# Interface mutations in a minibinder designed against CheW

Target, the chemotaxis protein CheW from Campylobacterota: MENNRDKAVSSSKITEFMTFELGAMKYAIELPKIKEILTYPDNITTLPNTSKWVKGLINSRGEVVPILDIRIKFNTGPAVYDENTSIITVITEDKRMIGIVVDLVDDVQKLDTSMLAQVAEMGSAIPPKYLKGYVRLDNNQMLVIMDIERVVDKEELQD

Starting binder, 68 residues: MDFEELEKMSKEELIEYYREQGIEVSEDIDYEKLLKIIKGKKDILSQVFYFFGPKAFLSALKEWYEEQ

The predicted pose of the binder on its target:
Amino acid sequence: MENNRDKAVSSSKITEFMTFELGAMKYAIELPKIKEILTYPDNITTLPNTSKWVKGLINSRGEVVPILDIRIKFNTGPAVYDENTSIITVITEDKRMIGIVVDLVDDVQKLDTSMLAQVAEMGSAIPPKYLKGYVRLDNNQMLVIMDIERVVDKEELQD
Amino acid sequence: MDFEELEKMSKEELIEYYREQGIEVSEDIDYEKLLKIIKGKKDILSQVFYFFGPKAFLSALKEWYEEQ
Repeated sequence: MENNRDKAVSSSKITEFMTFELGAMKYAIELPKIKEILTYPDNITTLPNTSKWVKGLINSRGEVVPILDIRIKFNTGPAVYDENTSIITVITEDKRMIGIVVDLVDDVQKLDTSMLAQVAEMGSAIPPKYLKGYVRLDNNQMLVIMDIERVVDKEELQD
Repeated sequence: MDFEELEKMSKEELIEYYREQGIEVSEDIDYEKLLKIIKGKKDILSQVFYFFGPKAFLSALKEWYEEQ
């Protein structure tokens, strides 16, 4: 019994991903990195003289969360704020709680990360250094896996 | 540097800090007005510093100074 497991050292890993949309493409982030999903609020505390993608701050259950519109950062499409517009709040490895604005949050997908293909020339508006790879779904849709740690790295937030 | 150290800066130290961050500021700046803004907006300015760093903090402070 143990011998079979020893031979399968590099086994597949099933991970849950929250899927969302930016422009014409579907993206995903590992679910364990996500704290919550919020509807885009009416009252963000704006900050003067910040980068265009920095929308401001909100208070989420006693915690201050910066809100960053990644559609603006990557120019994926018009940054329309409507009833579908959502904030995905993530917790980074360095323990910052950060909200990213997306067009629409879809659902959770269970993916085998061994299925990830390299992001050489995908046609995504997001540069490859911010991506972990992509997966082709059963319905022939492409799902692009975002490297959220790179997207909201401290250097990315500094001007 | 952390926010508590920044709150204790003299006028001259604050002007030099602005210059280190590449932000233009007059040596005739009203230091007491700046301190009032820092004190009155301490919560938001400390969070700006934490998430976005000293340059963003100084830029926000300058903008609010110029609005008053």

The site on CheW was a largely hydrophobic surface of strands and loops, bordered by a helix. From binder helix 3, Q47 met target V64, V48 met target L47, and Y50, F51 and F52 covered a patch that included target P66, R96 and L157. Binder helix 4 rested against target P48.

All structures and binding effects described here were predicted by computation, and none was measured. Each mutant was built on and compared with the baseline, the best design up to that point. Mutations always refer to the binder.

## 1. F51W

F51W ranked higher than the starting design and became the baseline. Tryptophan kept the phenylalanine's contacts with target P66, R96 and I98, reached K154 and L157, and added a backbone hydrogen bond with Q158. The larger ring probably covered this patch more fully. Elsewhere, binder Y50 gained a hydrogen bond to target D94.

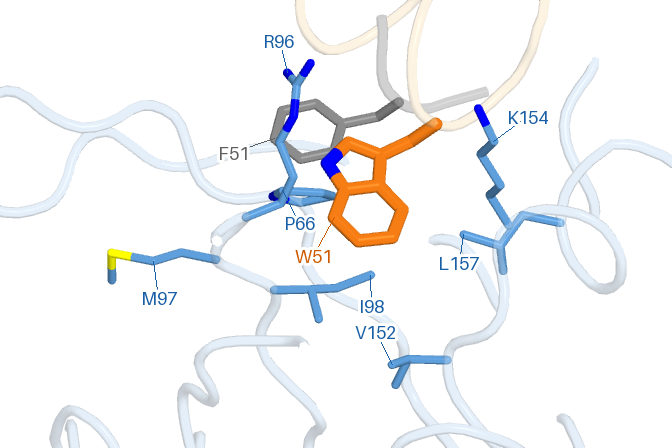
F51W near target P66, R96, I98 and L157, with the old side chain gray, the new one orange and target residues blue. Each close-up shows one of several predicted models, with close polar atoms joined by dashes; the discussion ignores those that don't recur across predictions.

## 2. F52Y

The F52Y mutant ranked far lower and was discarded. Phenylalanine had sat among target L47, T50, V54, P66, L68 and L157, whereas the mutant could not be placed reliably. This mostly nonpolar pocket may have offered the added hydroxyl no suitable partner.

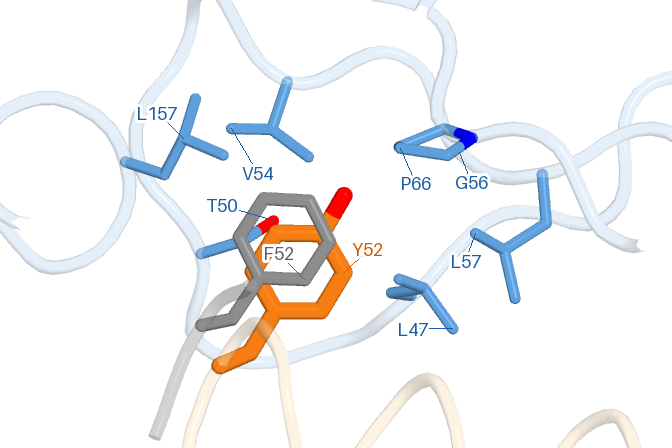
F52Y with target L47, V54, P66 and L157.

## 3. E63Y

With E63Y, the design ranked higher, and the mutation was kept. Both side chains lay against target P48, while binder S59 lost its contacts with target P48 and N49. Aromatic rings stack well on proline, which plausibly made tyrosine a better partner than charged glutamate.

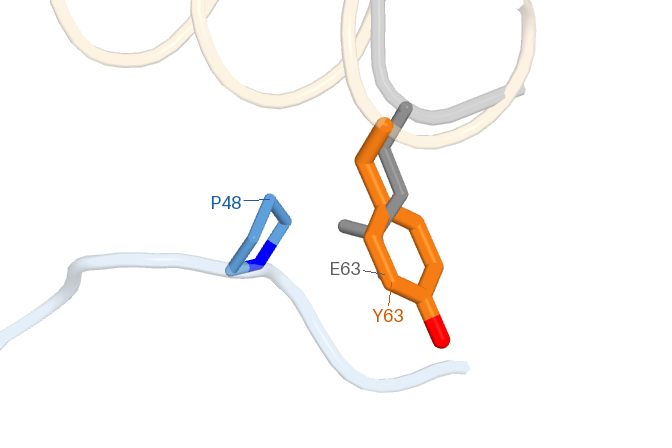
E63Y beside target P48.

## 4. S46E and Q47T

Together, S46E and Q47T ranked higher and entered the baseline. On helix 3, serine had made no lasting contact, but glutamate formed a salt bridge with target R96. Threonine retained glutamine's contact with target V64 and added P66. Either charge pairing or closer packing could have supplied the gain.

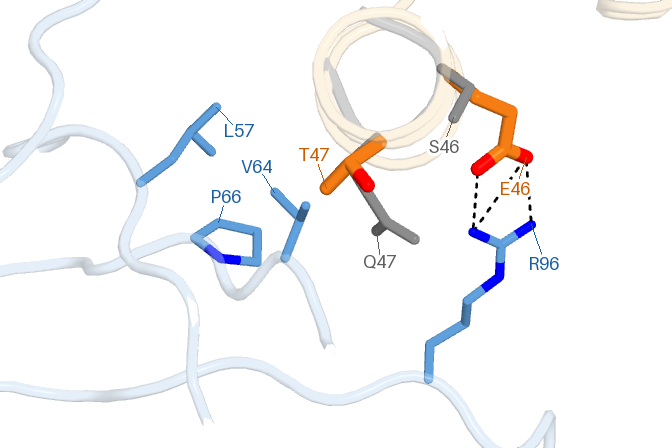
S46E and Q47T with target V64, P66 and R96.

## 5. A60H and W64F

The combination of A60H and W64F ranked lower and was dropped. On helix 4, histidine lay against target L47 and P48, where alanine had only grazed P48. Phenylalanine lost tryptophan's light contacts with target T45 and L47. Crowding by histidine or removal of the larger ring might have been responsible.

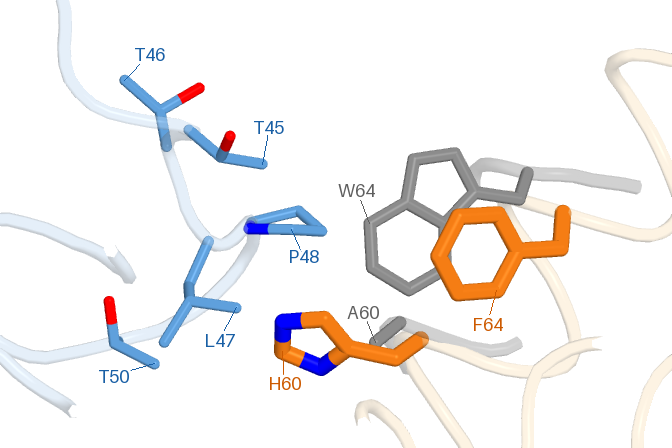
A60H and W64F near target T45, L47 and P48.

## 6. F52V

F52V ranked far lower, leaving the baseline unchanged. Phenylalanine had nestled against target L47, V54, P66, L68 and L157, but valine made only glancing contacts and missed P66 and L68. Hydrophobicity was apparently insufficient without the reach to fill the pocket.

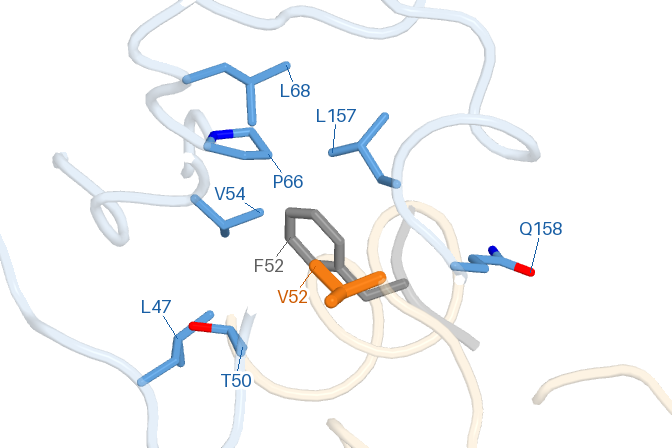
F52V among target L47, V54, P66, L68 and L157.

## 7. I23V and Y63E

Pairing I23V with Y63E gave a mutant that ranked lower, and neither mutation was kept. Binder position 23, in a loop, had no steady contact with CheW in either form. Glutamate still touched target P48, so losing the ring was the likelier cause, consistent with mutant 3.

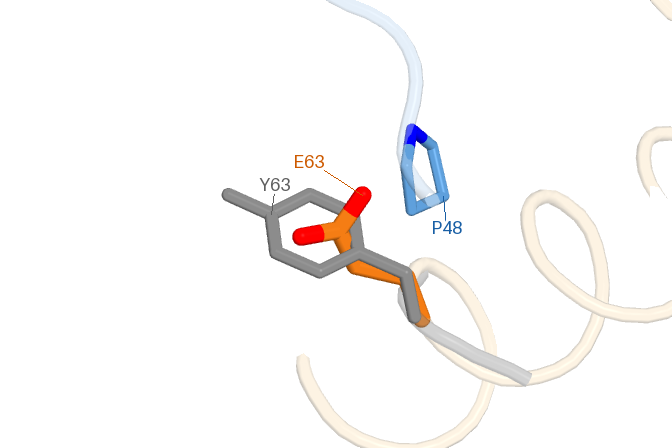
Y63E next to target P48.

## 8. E46Q, F52A and A60T

The mutant carrying E46Q, F52A and A60T ranked far lower and was set aside. No dependable bound arrangement emerged. It lacked both the charge that had paired with target R96 and the ring that had filled the hydrophobic pocket. Earlier results made F52A the main suspect, although it was not isolated.

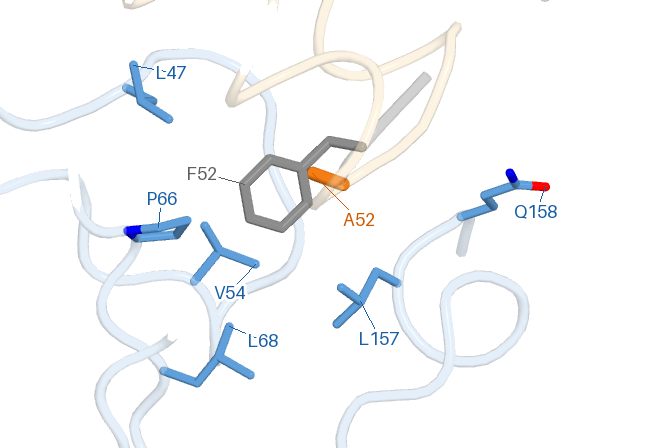
F52A with target L47, V54, P66, L68 and L157.

## 9. I44L, Y50S and F52Y

Combined, I44L, Y50S and F52Y ranked far lower, and the baseline stood. Binder I44 had touched target L57 and V64, and binder Y50 had lain along target R96 and K154, but the mutant's placement was too uncertain for comparison. F52Y alone had already caused a large drop, so little could be inferred about its companions.

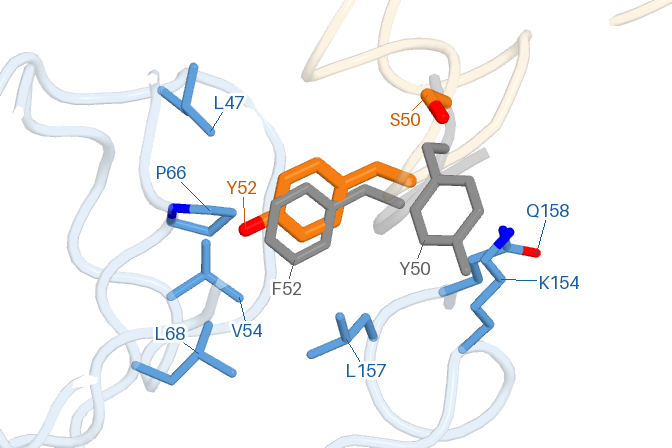
Y50S and F52Y near target L47, P66, K154 and L157.

## 10. L6I, E16A and F49H

L6I, E16A and F49H left the ranking about the same and were not adopted. Binder positions 6 and 16, on helices 1 and 2, made no stable target contact. At binder position 49, either ring merely brushed target Q158, suggesting that the interface depended little on it.

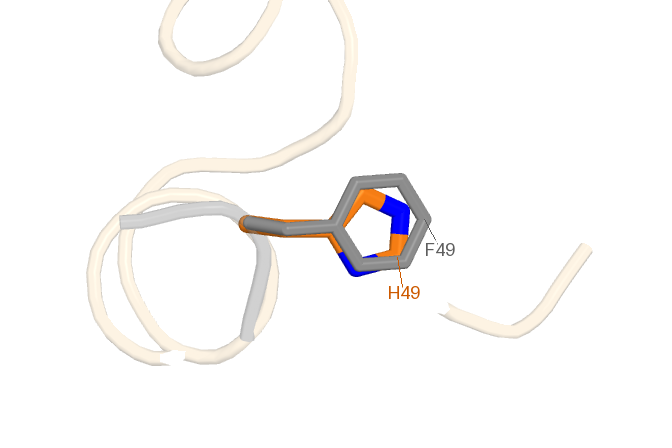
F49H, with no target residue near enough to be drawn.

## 11. T47F

On its own, T47F ranked far lower and was rejected. Threonine had fitted against target V64 and P66, while the mutant yielded no trustworthy complex. Since flexible glutamine had also been accommodated here, the rigid bulk of the ring was probably the obstacle.

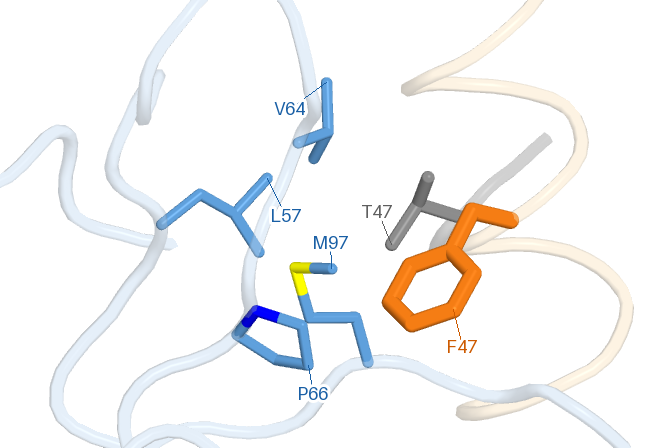
T47F with target L57, V64, P66 and M97.

## 12. K42R, I44E and F57A

The triple mutant K42R, I44E and F57A ranked higher and became the baseline. Glutamate lay against target L57 and V64, as isoleucine had, and binder positions 42 and 57 had no steady target contact before or after. Binder V48 gained contact with target L57, and binder W64 with target L47. The helices may have settled differently, but the contacts did not show which mutation helped.

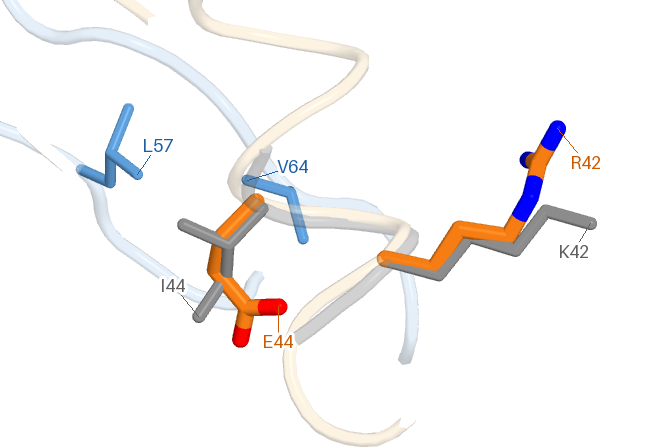
K42R and I44E with target L57 and V64.

## 13. L6I

L6I ranked about level with the baseline and was not retained. Neither side chain engaged CheW from helix 1, in keeping with a conservative exchange outside the interface.

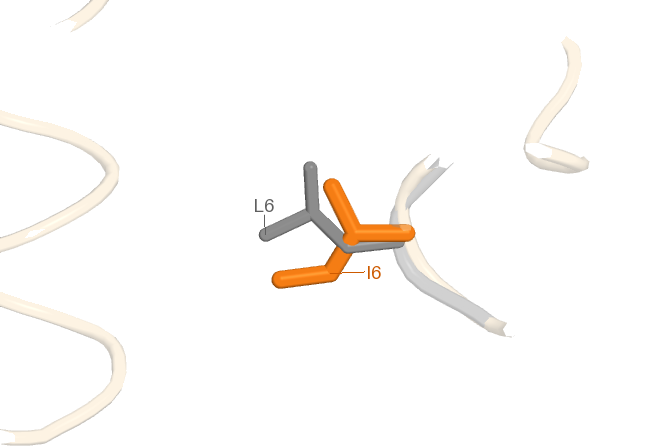
L6I, with no target residue within drawing distance.

## 14. D43N and F52W

With D43N and F52W, the design ranked lower, and both were dropped. Binder position 43 skimmed target V64 in either form. Tryptophan kept most of the pocket contacts and hydrogen-bonded to the backbone of target L157, but lost target L68. The larger ring may have seated less well, although an effect of D43N could not be excluded.

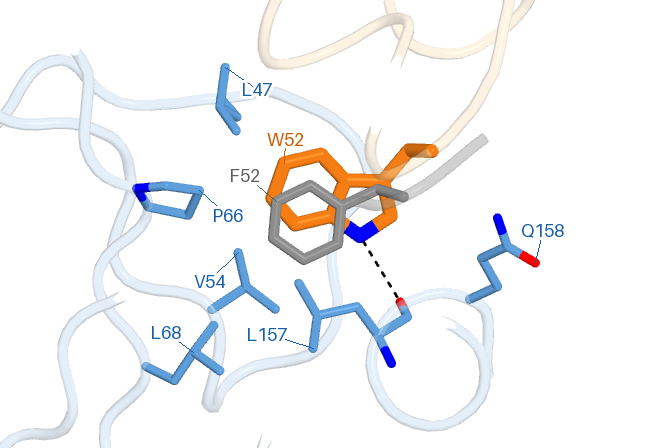
F52W among target L47, V54, P66, L68 and L157.

## 15. Y50F

Y50F made essentially no difference to the ranking, so tyrosine stayed. Phenylalanine lost the hydrogen bond to target D94 but still touched it, and preserved the contacts with target R96, K154 and Q158. The hydroxyl therefore appeared dispensable.

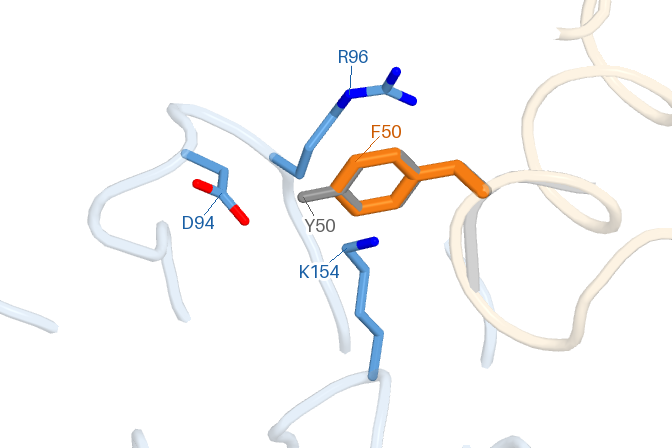
Y50F beside target D94, R96 and K154.

## 16. Y50I

The Y50I mutant ranked on a par with the baseline and was not carried forward. Isoleucine lost target D94 but maintained packing against target R96 and K154 and the backbone hydrogen bond with Q158. The salt bridge from binder E46 to target R96 also disappeared, suggesting that neither it nor a ring at binder position 50 was essential.

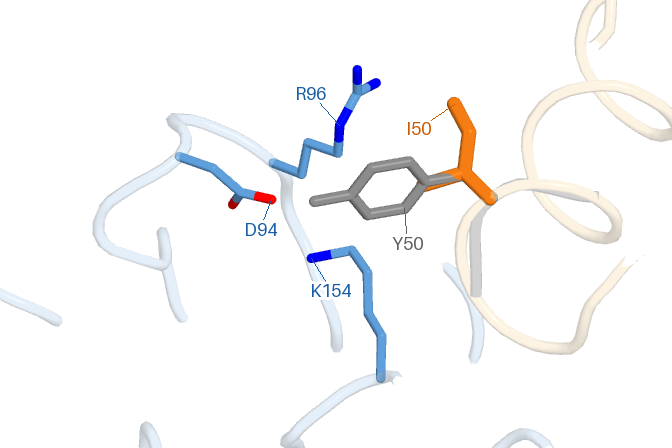
Y50I with target D94, R96 and K154.

## 17. Y63F

After Y63F, the ranking was about unchanged, and the baseline was kept. Phenylalanine rested on target P48 just as tyrosine had. Alongside the glutamate results, this pointed to the ring as the useful feature.

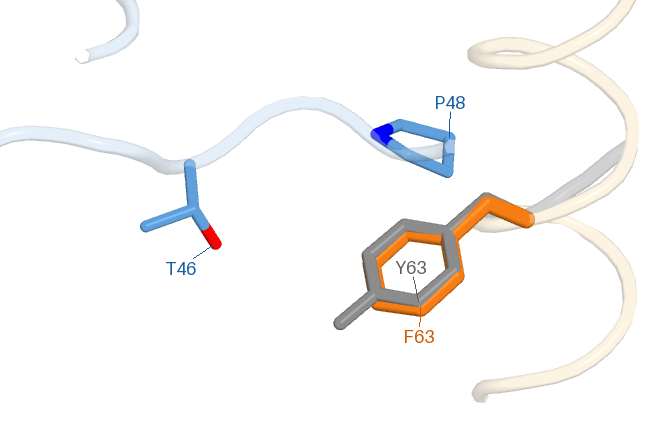
Y63F near target T46 and P48.

## The final design and what CheW favored

Mutant 12 was the best overall: MDFEELEKMSKEELIEYYREQGIEVSEDIDYEKLLKIIKGKRDELETVFYWFGPKAALSALKYWYEEQ

It carried K42R, I44E, S46E, Q47T, F51W, F57A and E63Y, ranked far higher than the start, and had a confidently predicted interface.

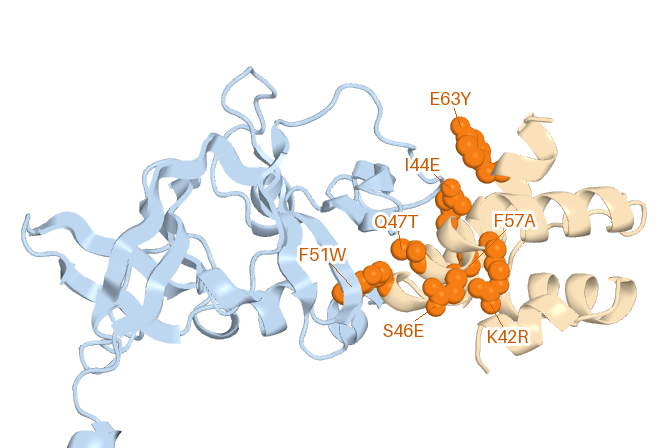
The final complex, with CheW pale blue, the binder pale orange and side chains that differ from the start as orange spheres.

The predictions favored two adjacent aromatic anchors on binder helix 3. F52 occupied the pocket formed by target L47, V54, P66, L68 and L157, and W51 spread across target P66, R96, I98, V152, K154 and L157. On helix 4, they favored tyrosine or phenylalanine at position 63, against target P48.

Around these anchors, compact binder T47 suited target V64 and P66, while binder position 50 accepted tyrosine, phenylalanine or isoleucine. Binder E44 and E46 were favored only in combinations, so their individual value remained unknown.

The predictions argued most strongly against a smaller side chain or an added hydroxyl at binder position 52, and against a bulky ring at 47. They also disfavored glutamate at 63, F52W paired with D43N, and A60H paired with W64F.